# Shaping a minibinder for Wolbachia thiamine diphosphokinase

A site that mixes oily side chains with charged and polar groups poses a chemical dilemma. Covering the oily surface is favorable, but any polar group buried along with it loses its water and needs a new partner. A 63-residue minibinder faced this problem on thiamine diphosphokinase from an unclassified Wolbachia.

Target sequence, possibly one domain of the enzyme: MMQNLHEAFHNHVQCCSIQQQYRSIVVLNGEIPDSSFFKQGIPIIAVDGGANRLLSIDVQPNFVIGDLDSISPNLRTGLSTVYLPDQDYCDFSKAMAHLKTIKLLPSIITGITGGAIDHILQNINVFLSTGSIFYTPAPPMVGYILKKVLPIFLRRKILKYPYLVYRELKYQLKD

Starting binder: VIQFAIMPEPRPDPDVPGGLIIYVYILERDEDGNISIIDEERFRISSEEDMEDFQKWLDDFLN

This is the structural model for those sequences.
Amino acid sequence: MMQNLHEAFHNHVQCCSIQQQYRSIVVLNGEIPDSSFFKQGIPIIAVDGGANRLLSIDVQPNFVIGDLDSISPNLRTGLSTVYLPDQDYCDFSKAMAHLKTIKLLPSIITGITGGAIDHILQNINVFLSTGSIFYTPAPPMVGYILKKVLPIFLRRKILKYPYLVYRELKYQLKD
Amino acid sequence: VIQFAIMPEPRPDPDVPGGLIIYVYILERDEDGNISIIDEERFRISSEEDMEDFQKWLDDFLN
């Protein structure tokens, strides 16, 4: 029974929420999960060196966005690529804007950690503008954008008694 | 101000065999781009009902 609960939680939280259908997986040049994560039946989009990460685990991206110079020359063969020449934005930001125009958002973003800290912070800033979800395998965690801003009063009560206090405050906050 | 949540993988509950502890951290990016942890939620899961309650909380909280 408890192993079934653990497995059910992982499937519900880690890959795809039943209540939200993600349209693609976006892969950055960081720590990525194993190949089984990518067998979800939705397009896999690599950004820059994310293509190298995927090919190292025998996963073929549906296409690659960014500057081909960051991809190993012998790996470029057989890849479908999209070059976005705008120099005012980073490749991840340009990729997410492009995916919005071709209706491939919201996405599951991975490879967001594992690089230099300033790159990780930049990746999080881009993520926050996308309406997407991120997953990192090292350490294992999921990131979600909140659609409602928590009141300071509710935040304090939730820390002490997370479920029951949250319910009580929710019914009281209209005043 | 933009708020987001991160959720580490559930951990075994040391006090309940087969139970899980789930942490949800709430973070906030201010207008200057600074990111800070502003809240922490903890859930102890020992049954299917506990998991269903957590899933309902998560769905209602994030949407």

All structures and binding outcomes here were estimated by computation, and none was measured. Each candidate was made from the template, meaning the best design so far, and compared with it. The first template was the starting binder, which could not be placed on the target with confidence.

## 1. I26S and E41I

Together, I26S and E41I left predicted affinity about the same. The binder's second strand lost a hydrophobic side chain, while its third gained one in place of an acid. Neither design had a reliable pose, so there were no contacts to interpret, and the mutations were set aside.

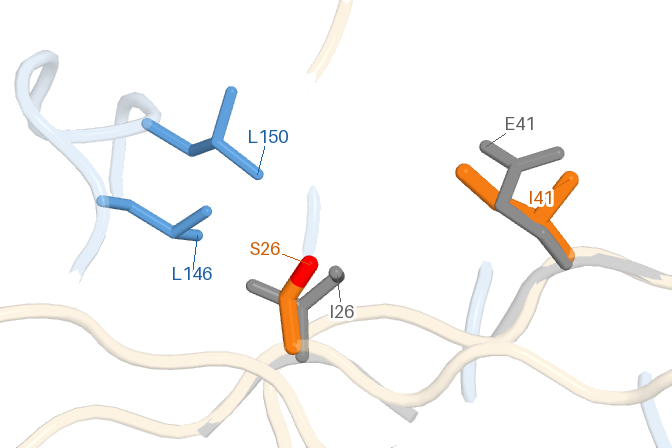
Binder mutations I26S and E41I near target Leu146 and Leu150, with the old binder laid onto the new pose, old side chains in gray, new ones in orange and target residues in blue. Here and below, any dashes link polar atoms that lie close in one sampled model; a bond that most other predictions lack is treated as absent in the text.

## 2. F4E

Predicted affinity decreased with F4E. The mutation replaced an aromatic ring on the binder's first strand with a carboxylate. Either the lost ring or the added charge may have been costly, but the pose was too uncertain to tell. The template kept Phe4.

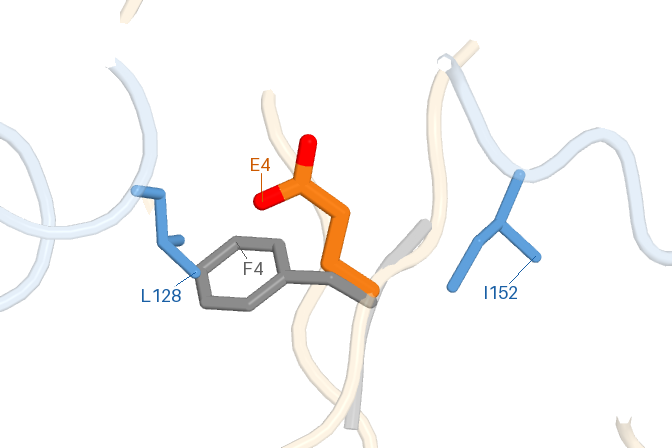
Binder mutation F4E with target Leu128 and Ile152, the old binder superposed on the new pose.

## 3. D59G

D59G made no appreciable difference to the calculation. Glycine removed a charge from the binder's helix and generally makes helices less stable. The placement remained unresolved, and Asp59 was retained.

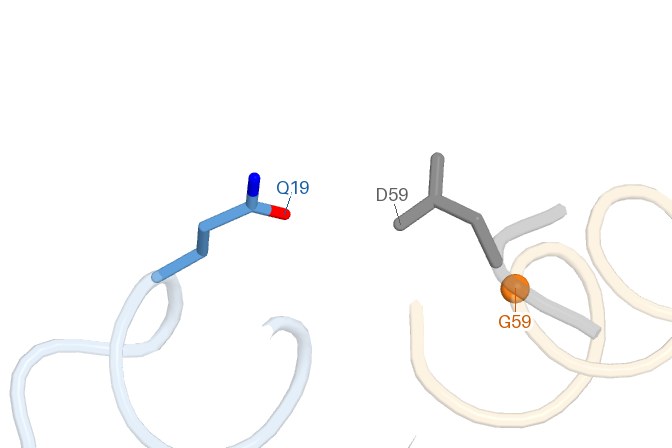
Binder mutation D59G with target Gln19.

## 4. F4D and N63Y

The pair F4D and N63Y was disfavored by the calculation and dropped. It put an acid on the binder's first strand and an aromatic ring at its C-terminus, without yielding a dependable pose. The echo of F4E suggested that an acid suited position 4 poorly, although N63Y may have contributed.

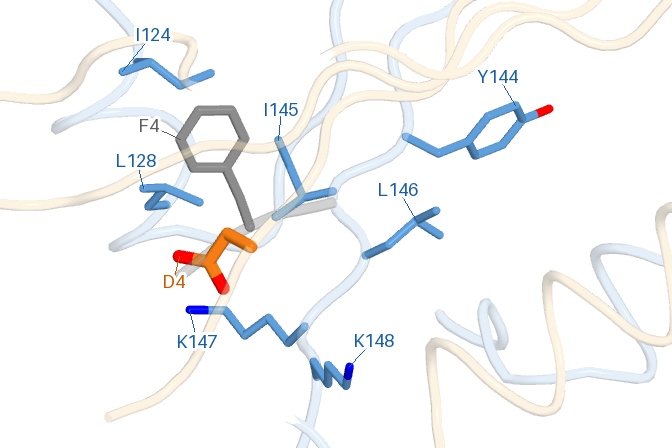
Binder mutation F4D with target Ile124, Leu128 and Tyr144 through Lys148.

## 5. R42F

With R42F, predicted affinity held steady. Trading a positive charge for an aromatic ring made the binder's third strand more hydrophobic, but did not settle how it met the target. The template stayed as it was.

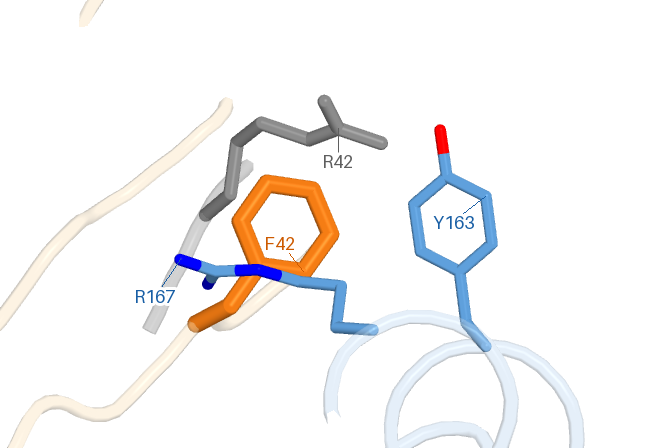
Binder mutation R42F with target Tyr163 and Arg167.

## 6. E40I

The calculation was indifferent to E40I. Isoleucine's branched side chain generally suits a strand, yet putting it in place of this third-strand acid left the binder's orientation in doubt. The mutation was not carried forward.

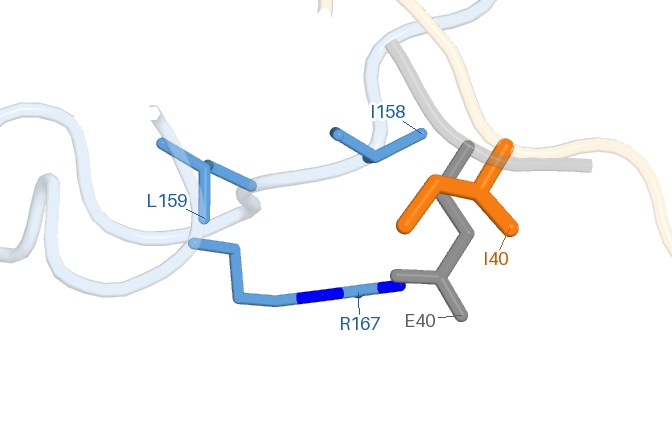
Binder mutation E40I with target Ile158, Leu159 and Arg167.

## 7. F4H

F4H left predicted affinity essentially unchanged and was not adopted. Histidine is polar but keeps a flat ring, unlike the acids tried at this binder position. Position 4 may therefore prefer a ring, or simply disfavor negative charge, though no trustworthy pose backed either reading.

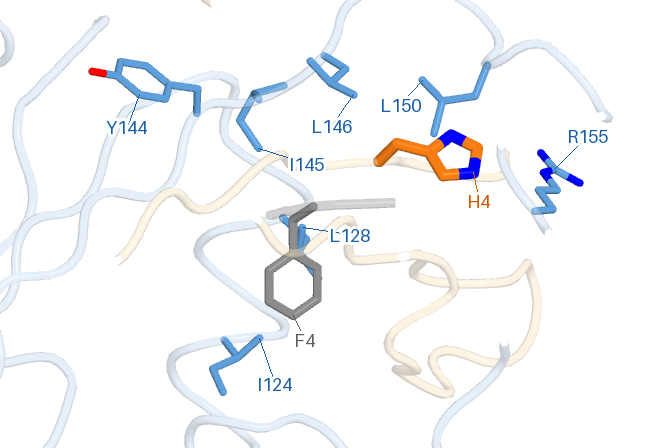
Binder mutation F4H among target residues including Ile124, Leu128, Tyr144 and Leu146.

## 8. S47R

S47R was neutral in the calculation. A small hydroxyl-bearing residue in a binder loop became long and positively charged, and the complex was still poorly defined. The starting binder remained the template.

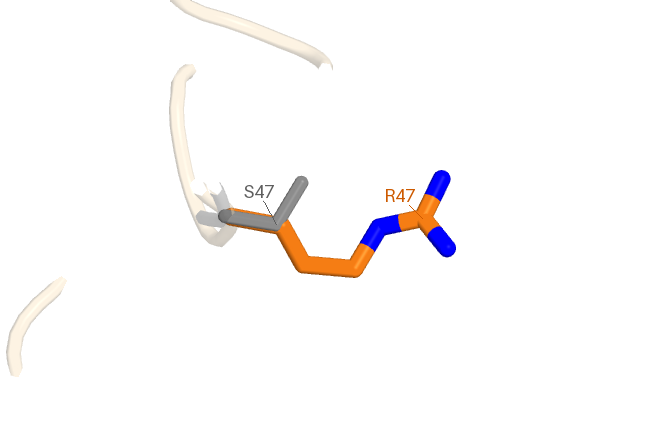
Binder mutation S47R, with the old binder laid onto the new pose and no target residue near enough to draw.

## 9. F61L

Predicted affinity increased greatly with F61L. The binder now took up a confident pose, in which Leu61 on its helix rested against target Leu146 and Leu150.

Leucine is hydrophobic like phenylalanine, but smaller and more flexible. The rigid phenyl ring may have been too bulky for this spot, although without a reliable earlier pose no clash could be shown. This candidate became the template.

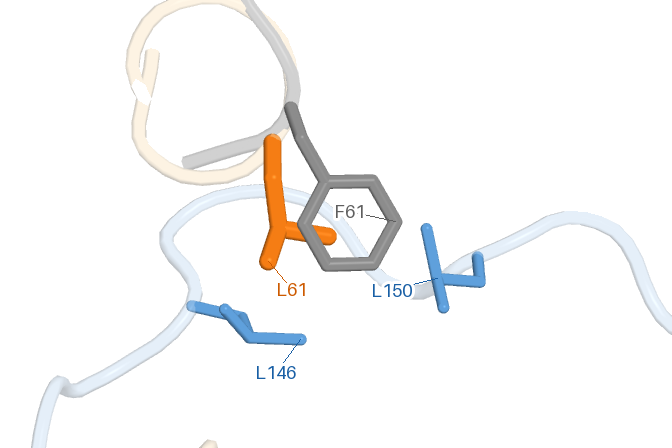
Binder mutation F61L with target Leu146 and Leu150, the old binder overlaid on the new pose.

## 10. R29D

The calculation disfavored R29D. On the binder's second strand, Arg29 had hydrogen-bonded to target Asn125 and lain against Leu128. Asp29 touched target Leu121 instead, and the pose shifted. Binder Phe4 left target Leu128 for Ile145, while binder Ile2 and Ile6 reached target Ile124 and Leu169, respectively.

Arginine offers a long hydrocarbon stem tipped with hydrogen-bond donors, which probably suited this partly oily, partly polar patch. Aspartate offers neither, and Arg29 stayed.

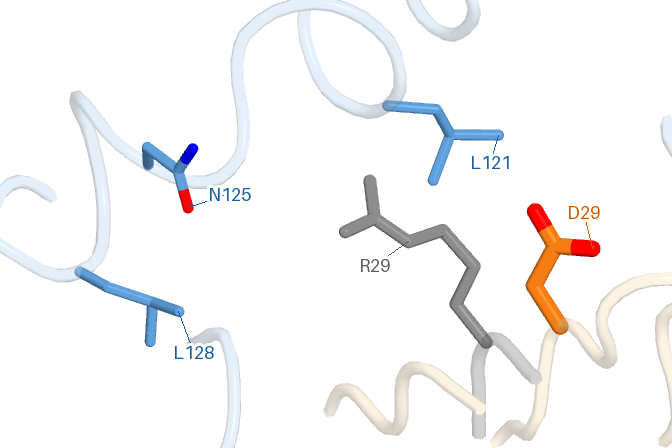
Binder mutation R29D with target Leu121, Asn125 and Leu128.

## 11. L61H

L61H produced little change in predicted affinity. Binder His61 gave up the packing against target Leu146 and Leu150 and made a main-chain hydrogen bond with target Lys147. As the pose moved, binder Glu28 gained a salt bridge to target Arg155, while binder Gln3 lost its backbone bond to target Leu146, among other exchanges.

These gains and losses may have balanced. Since histidine and leucine are both smaller than phenylalanine, size plausibly mattered more here than hydrophobicity. The template kept Leu61.

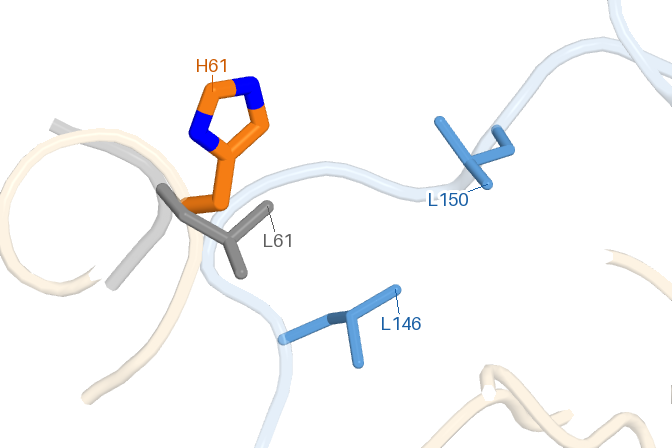
Binder mutation L61H with target Leu146 and Leu150.

## 12. E28F

E28F sharply decreased predicted affinity, and the binder could no longer be placed reliably. Glu28, on its second strand, had no consistent target partner in the template, so its contacts did not explain the loss. Its salt bridge in candidate 11 hinted, however, that an acid was useful near target Arg155. Glu28 was retained.

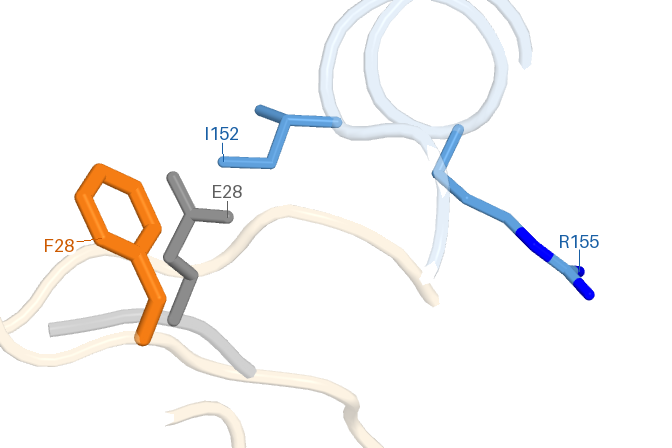
Binder mutation E28F with target Ile152 and Arg155.

## 13. M7V and Q55Y

The combination of M7V and Q55Y was favored by the calculation. On the binder's first strand, Val7 preserved methionine's backbone hydrogen bond with target Val142 and its packing against Tyr144, but no longer touched His12. On the binder's helix, Gln55 had lacked a steady partner. In the shifted pose, Tyr55 lay against target His12 and Cys15 and hydrogen-bonded to the His12 backbone.

Valine may have steadied the strand while tyrosine took over at target His12, but neither mutation was tested alone. Both entered the template.

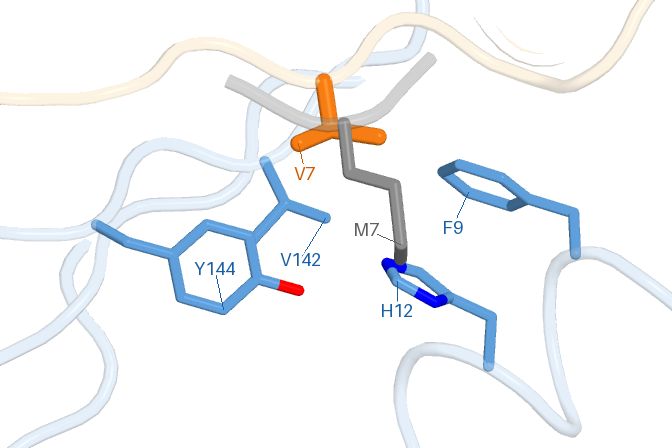
Binder mutation M7V with target Phe9, His12, Val142 and Tyr144.

## 14. F54I

A large decrease in predicted affinity followed F54I. Phe54 on the binder's helix had leaned on target His12, whereas Ile54 found no lasting contact. The pose shifted, parting binder Leu58 from target Tyr144 and binder Leu61 from target Leu146. New contacts from binder Pro8 to target Met141 and from binder Ile26 to target Leu146 evidently did not compensate.

The ring may have helped seat the whole helix, so that its loss was felt further along. The mutation was rejected.

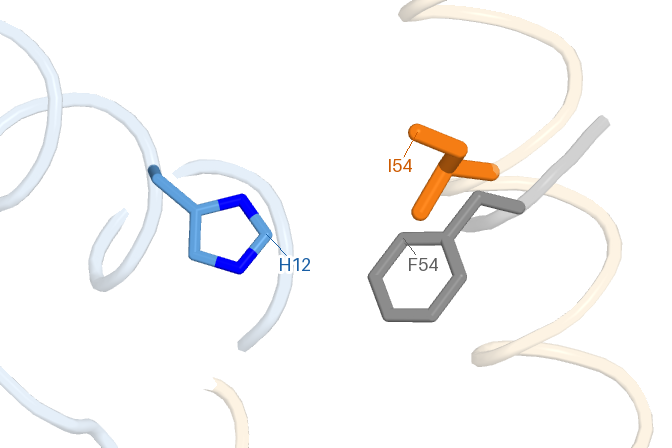
Binder mutation F54I with target His12.

## 15. D39S

Predicted affinity stayed level with D39S. Asp39, on the binder's third strand, had only grazed target Arg155 and Arg156. Ser39 brushed just as lightly against target Leu154, Lys157 and Ile158, in a shifted pose where binder Glu28 formed a salt bridge with target Arg155. Such marginal contact suggested that little depended on side chain 39, and the template was unchanged.

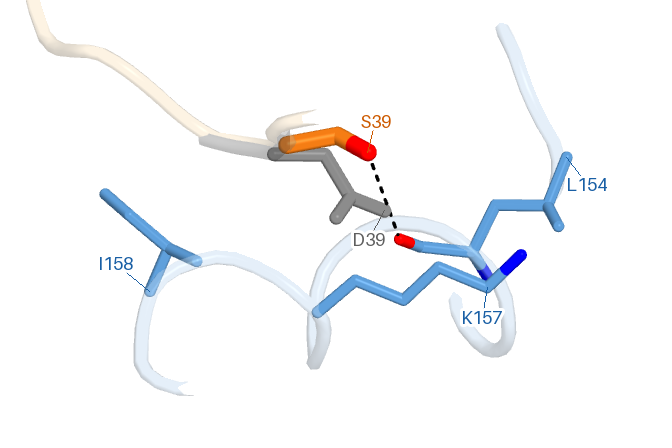
Binder mutation D39S with target Leu154, Lys157 and Ile158, the old binder superposed on the new pose.

## 16. F54N

F54N decreased predicted affinity. Like isoleucine, asparagine lost the contact with target His12, and binder Leu58 came away from target Tyr144. Binder Pro8 and Ile26 made the same new contacts as with F54I.

Both a polar and an aliphatic replacement had now fallen short, pointing to the ring's reach or shape. The milder loss here might reflect binder Leu61 staying on target Leu146. Phe54 remained in the template.

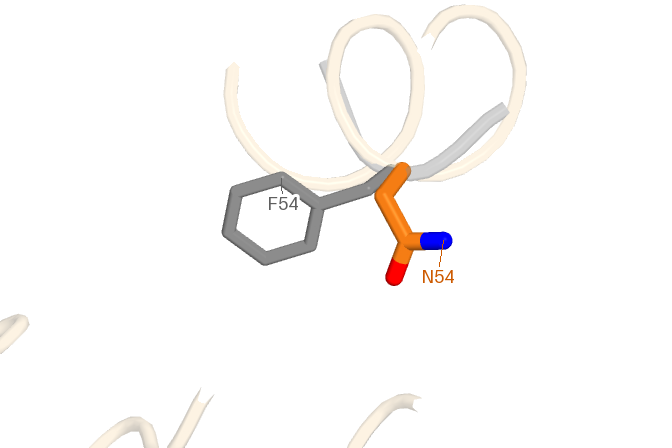
Binder mutation F54N, with the old binder overlaid on the new pose and no target residue within drawing distance.

## 17. L58F

The calculation favored L58F. Both leucine and phenylalanine at this position on the binder's helix packed against target Tyr144, but a ring can offer tyrosine a broader, aromatic surface.

Polar contacts also appeared elsewhere: a salt bridge from binder Glu28 to target Arg155, a main-chain hydrogen bond between binder Ile38 and target Arg156, and a backbone hydrogen bond from binder Asp60 to target Lys148. The gain may have come from these as well as from the ring. Phe58 joined the template.

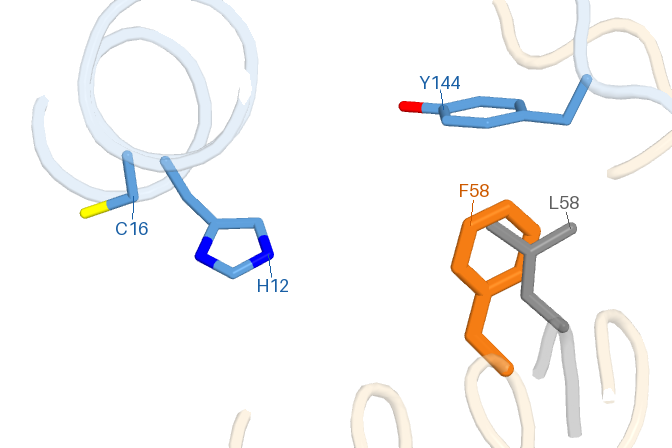
Binder mutation L58F with target His12, Cys16 and Tyr144.

## 18. I38M

With I38M, predicted affinity decreased. Ile38, on the binder's third strand, had rested against target Arg155 and paired with the backbone of Arg156. Met38 touched target Ile152 instead. Some packing appeared elsewhere, including binder Phe54 against target Phe9, but binder Asp60, Leu61 and Leu62 lost contacts with target Lys148, Leu146 and Lys147, respectively.

Branched isoleucine probably held the strand in place better than flexible methionine did. The template kept Ile38.

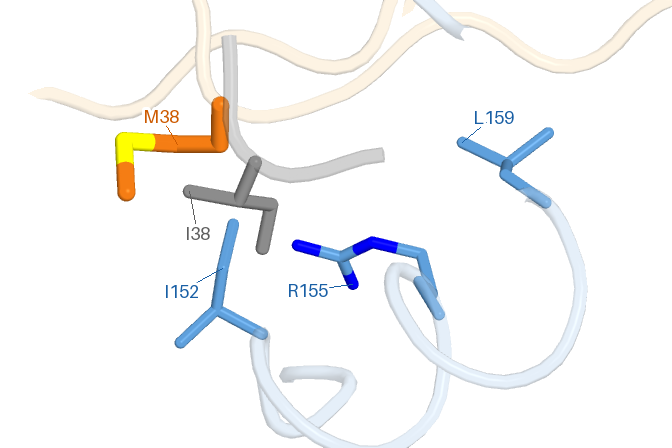
Binder mutation I38M with target Ile152, Arg155 and Leu159.

## The final design and what the target wants

The best design overall was candidate 17, which carried M7V, Q55Y, L58F and F61L. Its predicted affinity was far above that of the starting binder, and its interface was modelled with confidence.

Final binder: VIQFAIVPEPRPDPDVPGGLIIYVYILERDEDGNISIIDEERFRISSEEDMEDFYKWFDDLLN

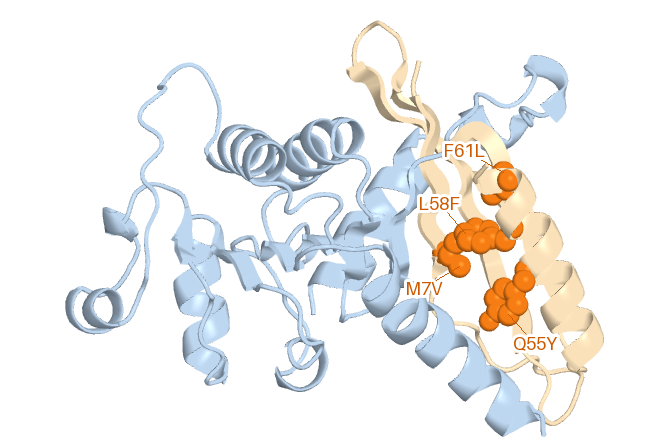
The whole final complex, with the target in pale blue, the binder in pale orange and side chains that differ from the start as orange spheres.

The predictions favor a binder that pairs a strand with the target's backbone. Binder Gln3, Ala5, Val7 and Glu9 did so with target Leu146, Tyr144, Val142 and Pro140, respectively. Hydrophobic side chains flanked this pairing, with binder Phe4 against target Ile124 and Leu128, and binder Ile6 against target Phe134 and Met141.

On the binder's helix, the predictions favor an aromatic ring at 58 against target Tyr144 and a residue smaller than phenylalanine at 61, where leucine met target Leu146 and Leu150. Binder Tyr55, against target His12, was favored jointly with Val7. Phenylalanine was preferred at binder position 54, although it had no steady target contact in the final model. On the binder's other strands, the preferences were a long hydrogen-bond donor at 29 for target Asn125, an acid at 28 for target Arg155, and branched isoleucine at 38 beside target Arg155 and Arg156.

The calculations argue against acids at binder positions 4 and 29, phenylalanine at 28 and 61, isoleucine or asparagine at 54, and methionine at 38. Phenylalanine was favored at 58 and disfavored one helical turn away, so the predictions favor matching each side chain to its own space over simply adding hydrophobic bulk.